The target was a glutaredoxin family protein.

Target sequence: MVNAMASLTLYGRAWCHLCDDMRTALAPLLAEYGAQLEVIDIDADPSLEARYNDWVPVLVHEGVELCHYHLDEARVRAALAGHHATPPR

Starting nanobody, numbered sequentially like the target: QVQLVESGGGLVQAGGSLRLSCAASGIIDYDYEMAWYRQDPGKQRALVARITSPTKIEYDDSVKGRFTISRDNAKNTVHLQMNSLKPEDTAVYYCNAYVRRERENYWGQGTQVTVSS

In silico complex, binder last:
């Protein structure tokens, strides 16, 4: 059975100390789990800016927010350990 | 404590230029947006220019092409280069910082710009 590589999305922007801190704190977790990080600049898209302006950085896995402002290591580890967790209905 | 201190206002003839500056302190551990507003007597403050990031800059239509907002992030300083000034640009100009996590606005003391005919 082939497992899909886990991927996280970070919504952020330039001139954002919290964004820089979260990326720094994520680096060892990404390496530990072999996960990828996609960084999206919300200022490149008005709809993303409208949604995330007051909340950056926002870390998302498979459409579900894990944390914002500061890294929640436990939530990230749980999401990455599960890889394909299905949200309850 | 967040403090914003404006400078650079004054009296200038129409067609002239001024450069406003605003130094922010007490804000270094927060993420924020900076802007310039103006206030005419008896009116509410109105946005002149906002710089949210290097790639997100907004201007009031009446100043596009004449005013330029810029930010020196390392010095926590925002500037407004005001060119081709007109008498209708006469107002008190306020520096603003919006701290996203607090959802709070901070204001400077204001600096008077007066443009004579």
């Amino acid at each position: 059975m082939v497992n899909a590589m886990a991927s996280l999305t970070l919504y952020g922007r330039a001139w954002c100390h919290l964004c820089d801190d979260m990326r720094t704190a994520l680096a060892p977790l990404l390496a530990e789990y072999g996960a990828q990080l996609e960084v999206i600049d919300i200022d490149a898209d008005p709809s993303l800016e409208a949604r995330y302006n007051d909340w950056v950085p926002v870390l998302v896995h498979e459409g579900v927010e894990l944390c914002h402002y500061h890294l929640d290591e436990a939530r990230v580890r749980a999401a990455l350990a599960g890889h394909h967790a299905t949200p309850p209905r | 404590q967040v403090q914003l201190v404006e400078s650079g206002g004054g009296l200038v003839q129409a067609g002239g230029s001024l450069r406003l500056s605003c130094a922010a302190s007490g804000i270094i551990d927060y993420d924020y947006e900076m802007a310039w507003y103006r206030q005419d007597p008896g009116k509410q403050r109105a946005l002149v220019a906002r710089i949210t990031s290097p790639t997100k800059i907004e201007y009031d239509d009446s100043v596009k092409g004449r005013f330029t907002i810029s930010r020196d992030n390392a010095k926590n300083t925002v500037h407004l280069q005001m060119n081709s000034l007109k008498p209708e640009d006469t107002a008190v100009y306020y520096c603003n910082a919006y701290v996203r996590r607090e959802r709070e606005n901070y204001w400077g003391q204001g600096t008077q710009v007066t443009v004579s005919s």

All structures and binding outcomes described here are computed predictions, with no affinity measurements behind them.

The predicted grip of the Arg101Met variant on the target tightened. In the binder's CDR3, Arg101 had lain against target Tyr69 and hydrogen-bonded to target His70. Methionine kept the tyrosine contact and gave up the bond, while binder Arg103 gained a contact with target Asp54. A flexible, uncharged side chain apparently served well beside the aromatic ring. This variant became the template, the best design so far and the basis for further substitutions.

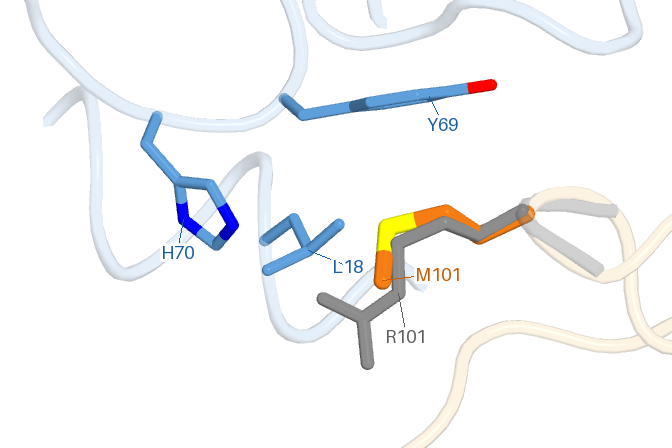
Arg101Met is shown with target Leu18, Tyr69 and His70, the old side chain in gray, the new one in orange and target residues in blue. These views use one predicted model apiece and draw its polar contacts as dashes; only those that persist from model to model count as bonds in the text.

Computed affinity following the paired CDR3 substitutions Tyr98His and Arg103His turned out lower. Tyr98 had packed against target Asp54 and hydrogen-bonded to it. Arg103 had formed a salt bridge with the same aspartate, rested on target Trp55 and bonded to target Tyr69. Neither histidine held a steady contact, plausibly because histidine is shorter and usually uncharged. The loss could not be apportioned between them, and both were discarded.

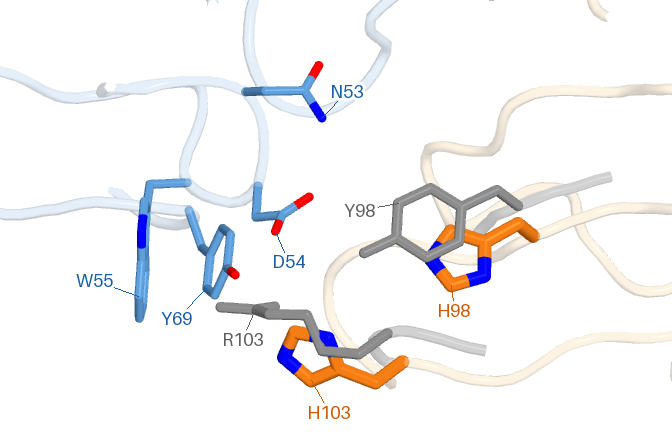
Tyr98His and Arg103His are shown with target Asn53, Asp54, Trp55 and Tyr69.

Asp31Met, in CDR1, was predicted to be highly detrimental to binding relative to the template. Asp31 had nestled against target Cys16 and His17 and hydrogen-bonded to the backbone of the helical residues His17 and Leu18. A carboxylate is well suited to accepting bonds from exposed backbone amides. Methionine touched target Arg13, Cys16 and Val56 but made no such bonds. Farther away, binder Arg100 gained a salt bridge to target Asp54, while Tyr98 lost hold of that residue and Arg103 left target Trp55. The template kept Asp31.

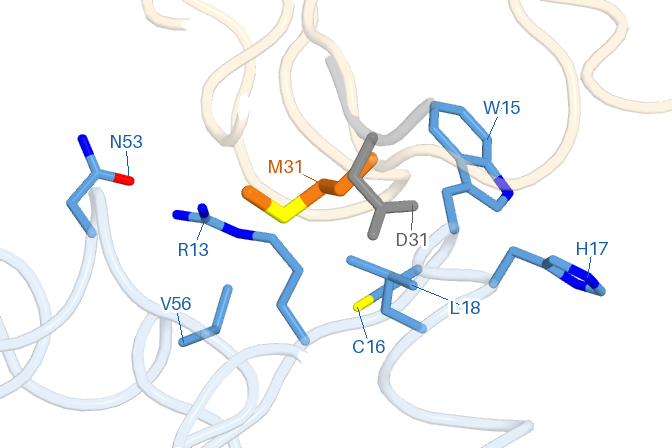
Asp31Met is shown with target Arg13, Cys16, His17, Leu18 and Val56.

The binder was next modified through Ile28Gln and Lys56Arg together, and its predicted affinity rose. In CDR1, Ile28 had no steady contact in the template, whereas Gln28 made a backbone hydrogen bond with target His17. In CDR2, Arg56 preserved the lysine's contact with target Asp43 and salt bridge to target Glu49, and also packed against Glu49. Its broad guanidinium group may have suited this acidic patch, although either substitution could have supplied the gain. Both entered the template.

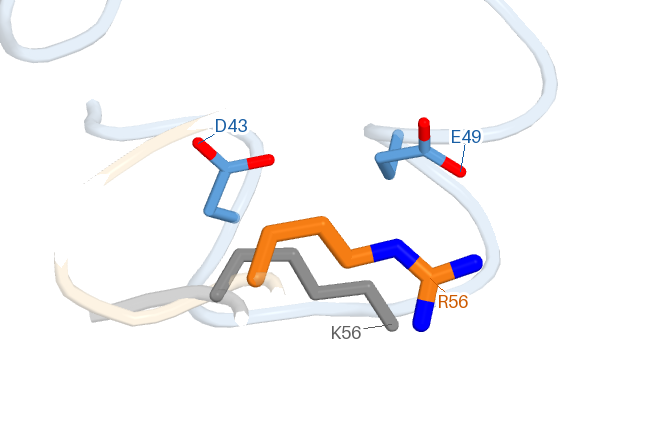
Lys56Arg is shown with target Asp43 and Glu49.

Modelled binding after Pro54Tyr deteriorated sharply. Pro54, in CDR2, had sat against Ala14 and Trp15 in a target loop. The variant could not be placed on the target with confidence, so its contacts were unknown. Proline both restrains the backbone and offers a compact nonpolar surface, and a bulky tyrosine may have forfeited both advantages. Proline was retained.

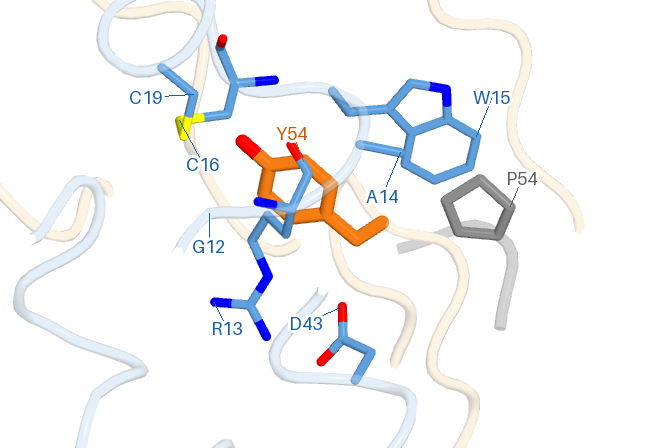
Pro54Tyr, superimposed on the template's pose, is shown with target Arg13, Ala14, Trp15 and Asp43.

For the Thr55Tyr variant, predicted affinity stayed about level with that of the template. This CDR2 threonine had only grazed target Asp41 and Asp43, and tyrosine did little more, brushing those residues and Ala14. The position seemed to lie at the rim of the interface, where a large ring could be accommodated without benefit. The template was unchanged.

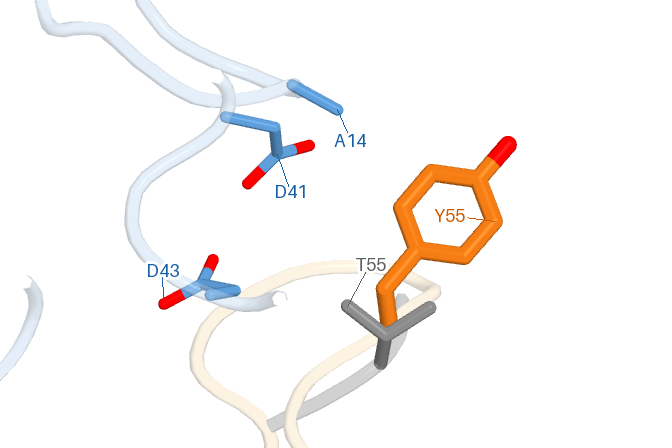
Thr55Tyr is shown with target Ala14, Asp41 and Asp43.

The computed grip of the Arg100His variant loosened greatly. In CDR3, Arg100 had stood close to target Arg13, an apparently unfavorable meeting of positive charges. Histidine removed that pairing and hydrogen-bonded to target Asp54 and the backbone of target Asn53. Elsewhere, binder Gln28 lost its bond to target His17, and binder Glu33 lost its bond to Asn53 but also an unfavorable proximity to Asp54. These mixed changes did not readily explain so large a decline. Arg100 stayed.

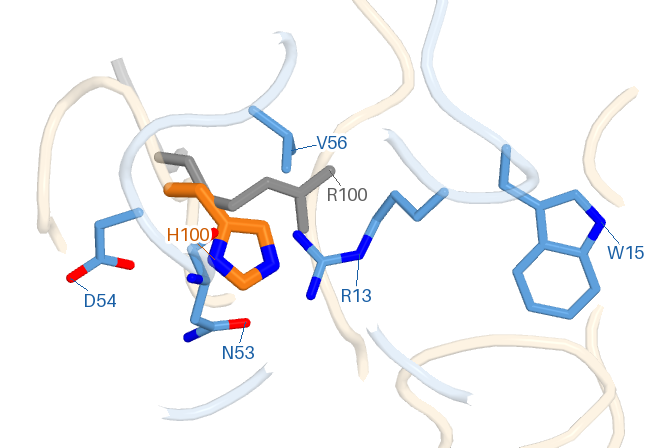
Arg100His is shown with target Arg13, Asn53 and Asp54.

Predicted affinity following Asp31Met, now made in the template carrying Gln28 and Arg56, turned out far lower. Here the aspartate had bonded to target His17 itself as well as to the backbone of His17 and Leu18. Methionine replaced this network with packing against target Cys16, Leu18 and Val56. Binder Gln28 also lost its bond to His17, although Arg100 gained contact with target Asp54. In both backgrounds, nonpolar contact seemed a poor exchange for the hydrogen bonds, and the substitution was again dropped.

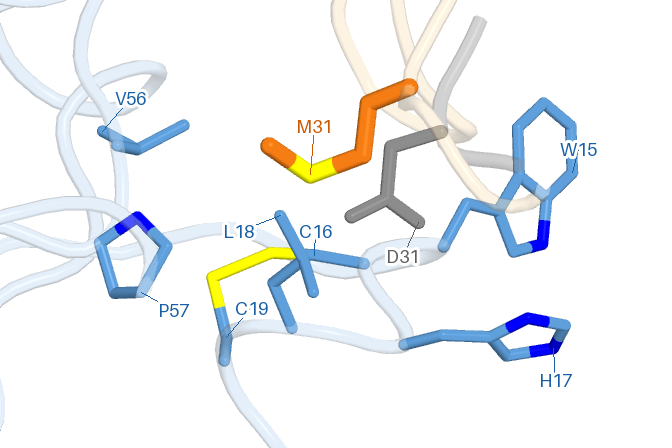
Asp31Met is shown with target Cys16, His17, Leu18 and Val56.

Asp31Asn was expected to be strongly detrimental to binding. Asparagine is almost the same size as aspartate, yet it kept only the contact with target Cys16 and none of the hydrogen bonds. New contacts from binder Arg100 to target Arg13 and Asn53 did not compensate. Together with the methionine variants, this suggested that the site required the charged carboxylate, with its two acceptor oxygens, and that similar shape was insufficient. Asp31 remained.

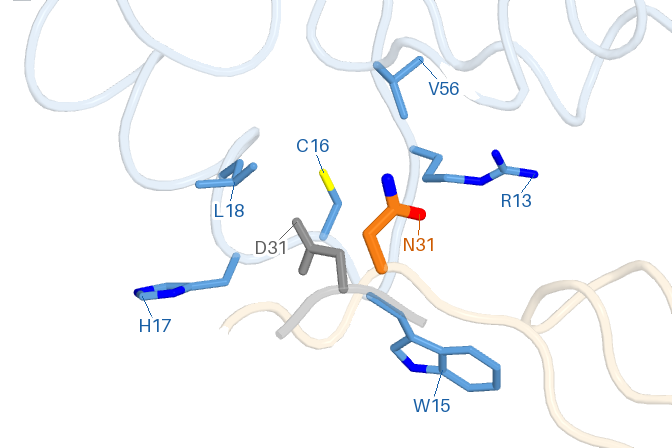
Asp31Asn is shown with target Cys16, His17 and Leu18.

When the binder was modified through Thr52Pro, its modelled affinity rose. Thr52, in CDR2, had only skimmed target Arg13, Trp15 and Asn53, and proline added equally faint contacts with Ala14 and Glu49. The clearer changes lay elsewhere. Binder Arg50 formed a salt bridge with target Glu49, and binder Arg100 packed against target Arg13. Binder Gln28 and Glu33 lost their hydrogen bonds, which thus appeared dispensable, and Glu33 no longer lay near the like charge of target Asp54. Proline may have acted indirectly by fixing the loop in a favorable shape. It joined the template.

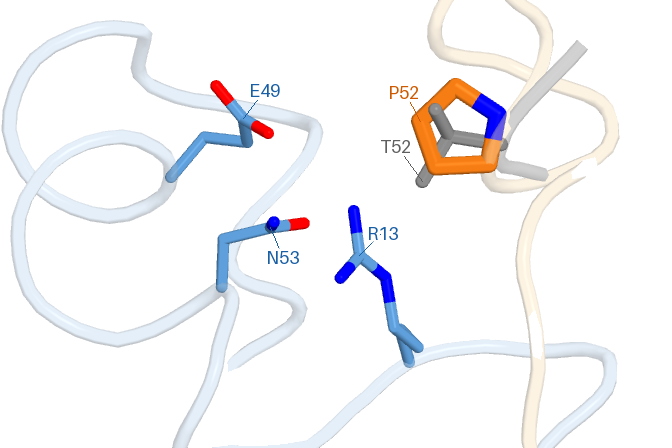
Thr52Pro is shown with target Arg13, Glu49 and Asn53.

Predicted binding after the combination of Ser53Ala and Tyr98Lys deteriorated. Removing the CDR2 serine's hydroxyl eliminated a hydrogen bond to target Asp43 and left only glancing contacts. In CDR3, Lys98 formed a salt bridge with target Asp54 in place of the tyrosine's hydrogen bond and packing, and binder Arg103 stopped packing against that aspartate. Binder Arg50 gained a bond to target Asn53, and Met101 reached target Leu18 and His70. These additions apparently did not offset the losses, but neither substitution could be blamed alone. Both were discarded.

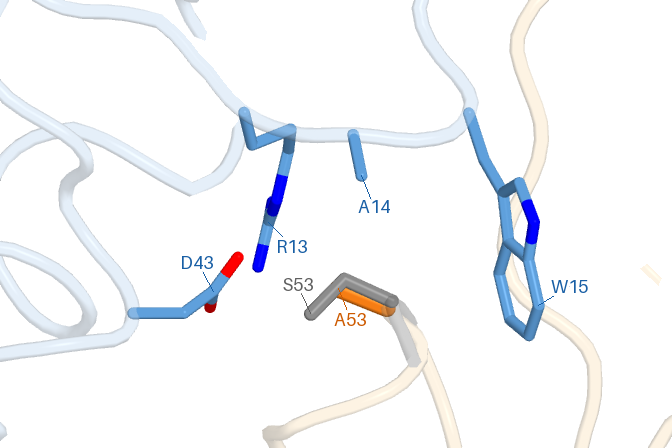
Ser53Ala is shown with target Arg13, Ala14, Trp15 and Asp43.

For the Ser53Phe variant, computed affinity fell steeply relative to the template. No reliable binding arrangement emerged. Like alanine, phenylalanine could not reproduce the serine's hydrogen bond to target Asp43, and its ring may also have crowded the nearby target loop from Arg13 to Trp15. Serine was kept.

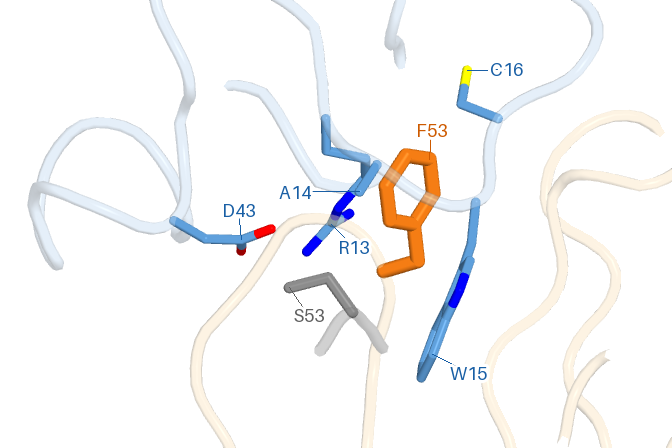
Ser53Phe, overlaid on the template's pose, is shown with target Arg13, Ala14, Trp15 and Asp43.

The predicted grip of the Arg103Tyr variant loosened markedly. In the template, this CDR3 arginine lay against target Asp54 and Trp55 and hydrogen-bonded to Tyr69 and the Asp54 backbone. The model of the variant complex was too uncertain to interpret. As with the earlier histidine, a ring probably could not match the reach, charge and multiple hydrogen-bond donors of arginine. Arg103 was retained.

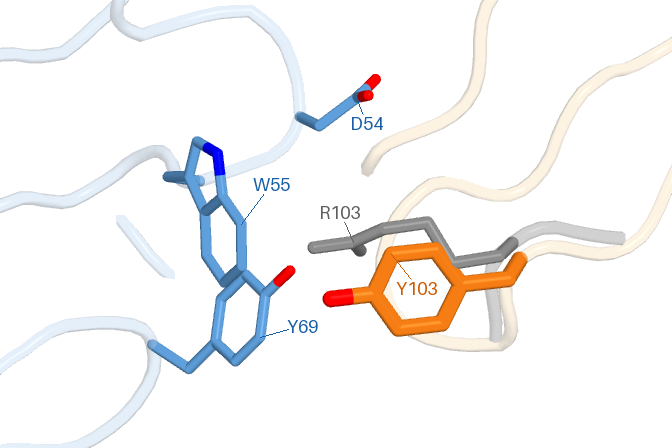
Arg103Tyr, placed on the template's pose, is shown with target Asp54, Trp55 and Tyr69.

Modelled affinity following Arg100Leu turned out much lower. Despite their shared charge, binder Arg100 had packed against target Arg13 in this template, and it had also bonded to the backbone of target Asn53. Leucine could offer nonpolar surface but no side-chain hydrogen bond, and the variant had no dependable position on the target. It was set aside.

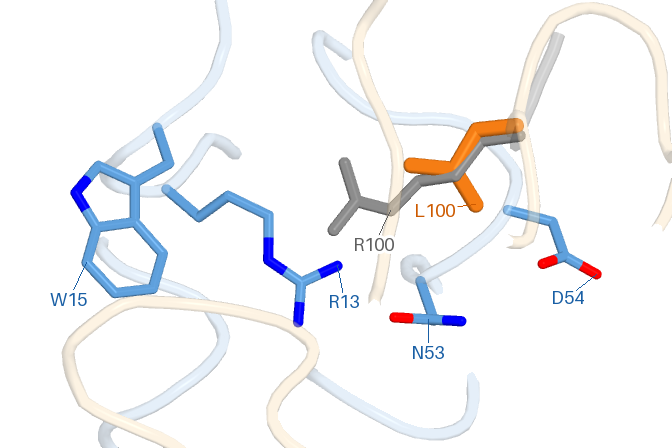
Arg100Leu, superimposed on the template's pose, is shown with target Arg13, Trp15, Asn53 and Asp54.

Arg100Asn was likewise predicted to be highly detrimental. Asparagine could in principle donate a hydrogen bond, but again no trustworthy complex was obtained. Since histidine had fared poorly even while bonding to target Asn53, that bond alone could not account for the preference. Arginine's length, or its charge near target Asp54, may have mattered, as all three replacements were shorter and essentially neutral. The template kept Arg100.

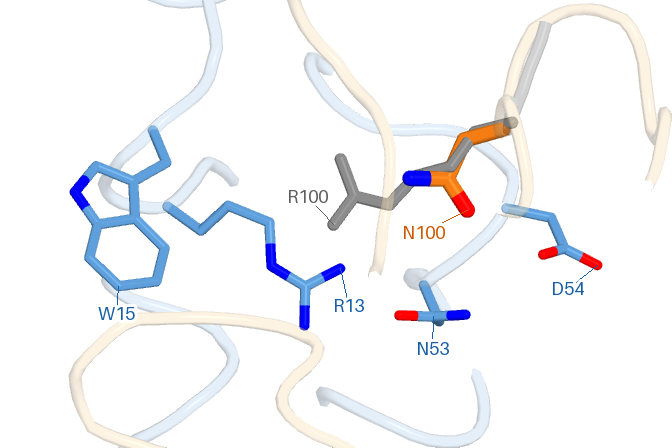
Arg100Asn, overlaid on the template's pose, is shown with target Arg13, Trp15, Asn53 and Asp54.

With the binder modified through Tyr30Trp and Arg56Ile, its expected affinity fell sharply. Tyr30, in CDR1, had only brushed target His17, whereas Arg56, in CDR2, had packed against target Asp43 and Glu49 and formed a salt bridge with the latter. The variant's placement was uncertain. Isoleucine could not form the salt bridge, and tryptophan might have crowded the target helix, but the two effects could not be separated. Neither substitution was kept.

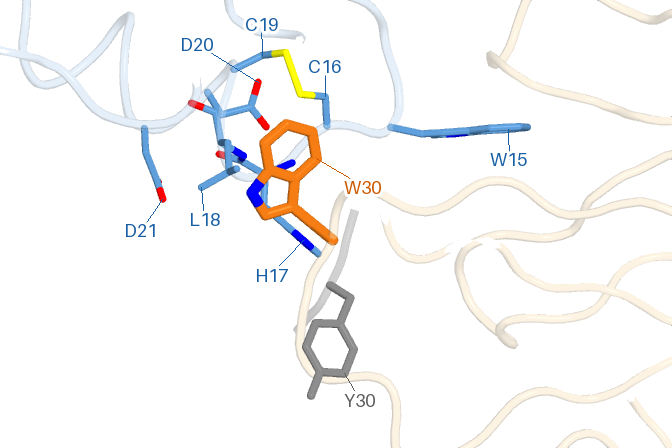
Tyr30Trp, placed on the template's pose, is shown with target Trp15, Cys16, His17 and Leu18.

The best design overall carried Ile28Gln, Thr52Pro, Lys56Arg and Arg101Met. It was predicted to bind far better than the starting nanobody, with a confidently modelled interface.

Final sequence: QVQLVESGGGLVQAGGSLRLSCAASGIQDYDYEMAWYRQDPGKQRALVARIPSPTRIEYDDSVKGRFTISRDNAKNTVHLQMNSLKPEDTAVYYCNAYVRMERENYWGQGTQVTVSS

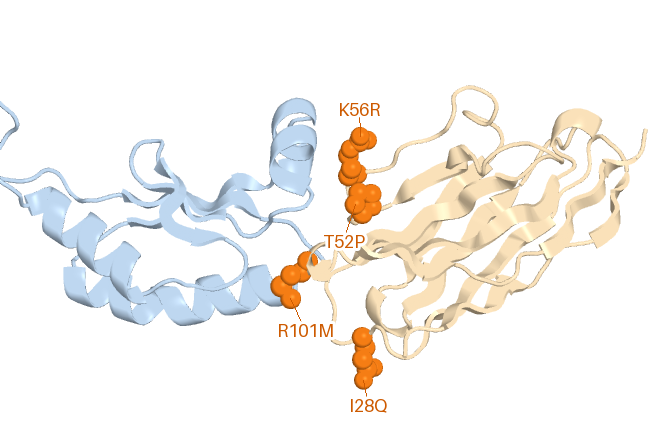
The final complex is shown with the target in pale blue, the binder in pale orange and side chains that differ from the start as orange spheres.

For this target, the predictions favored aspartate at binder position 31, bonded to the backbone of target His17 and Leu18. Target Trp15 was enclosed by binder Ile51, Pro54 and the framework residues Arg71 and Asn73, of which only the proline was varied. Target Asp43 and Glu49 were best served by a small hydroxyl at binder position 53 and positive side chains at 50 and 56, supported by proline at 52. In CDR3, the models preferred tyrosine at 98 against target Asp54, arginine at 100 beside target Arg13 and Asn53, methionine at 101 against target Tyr69, and arginine at 103 spanning target Asp54, Trp55 and Tyr69. Binder position 55 tolerated a larger residue. The predictions argued against neutralizing Asp31, placing bulky rings at 53 or 54, and exchanging Arg100 or Arg103 for shorter, uncharged side chains, even where doing so appeared to relieve a charge repulsion.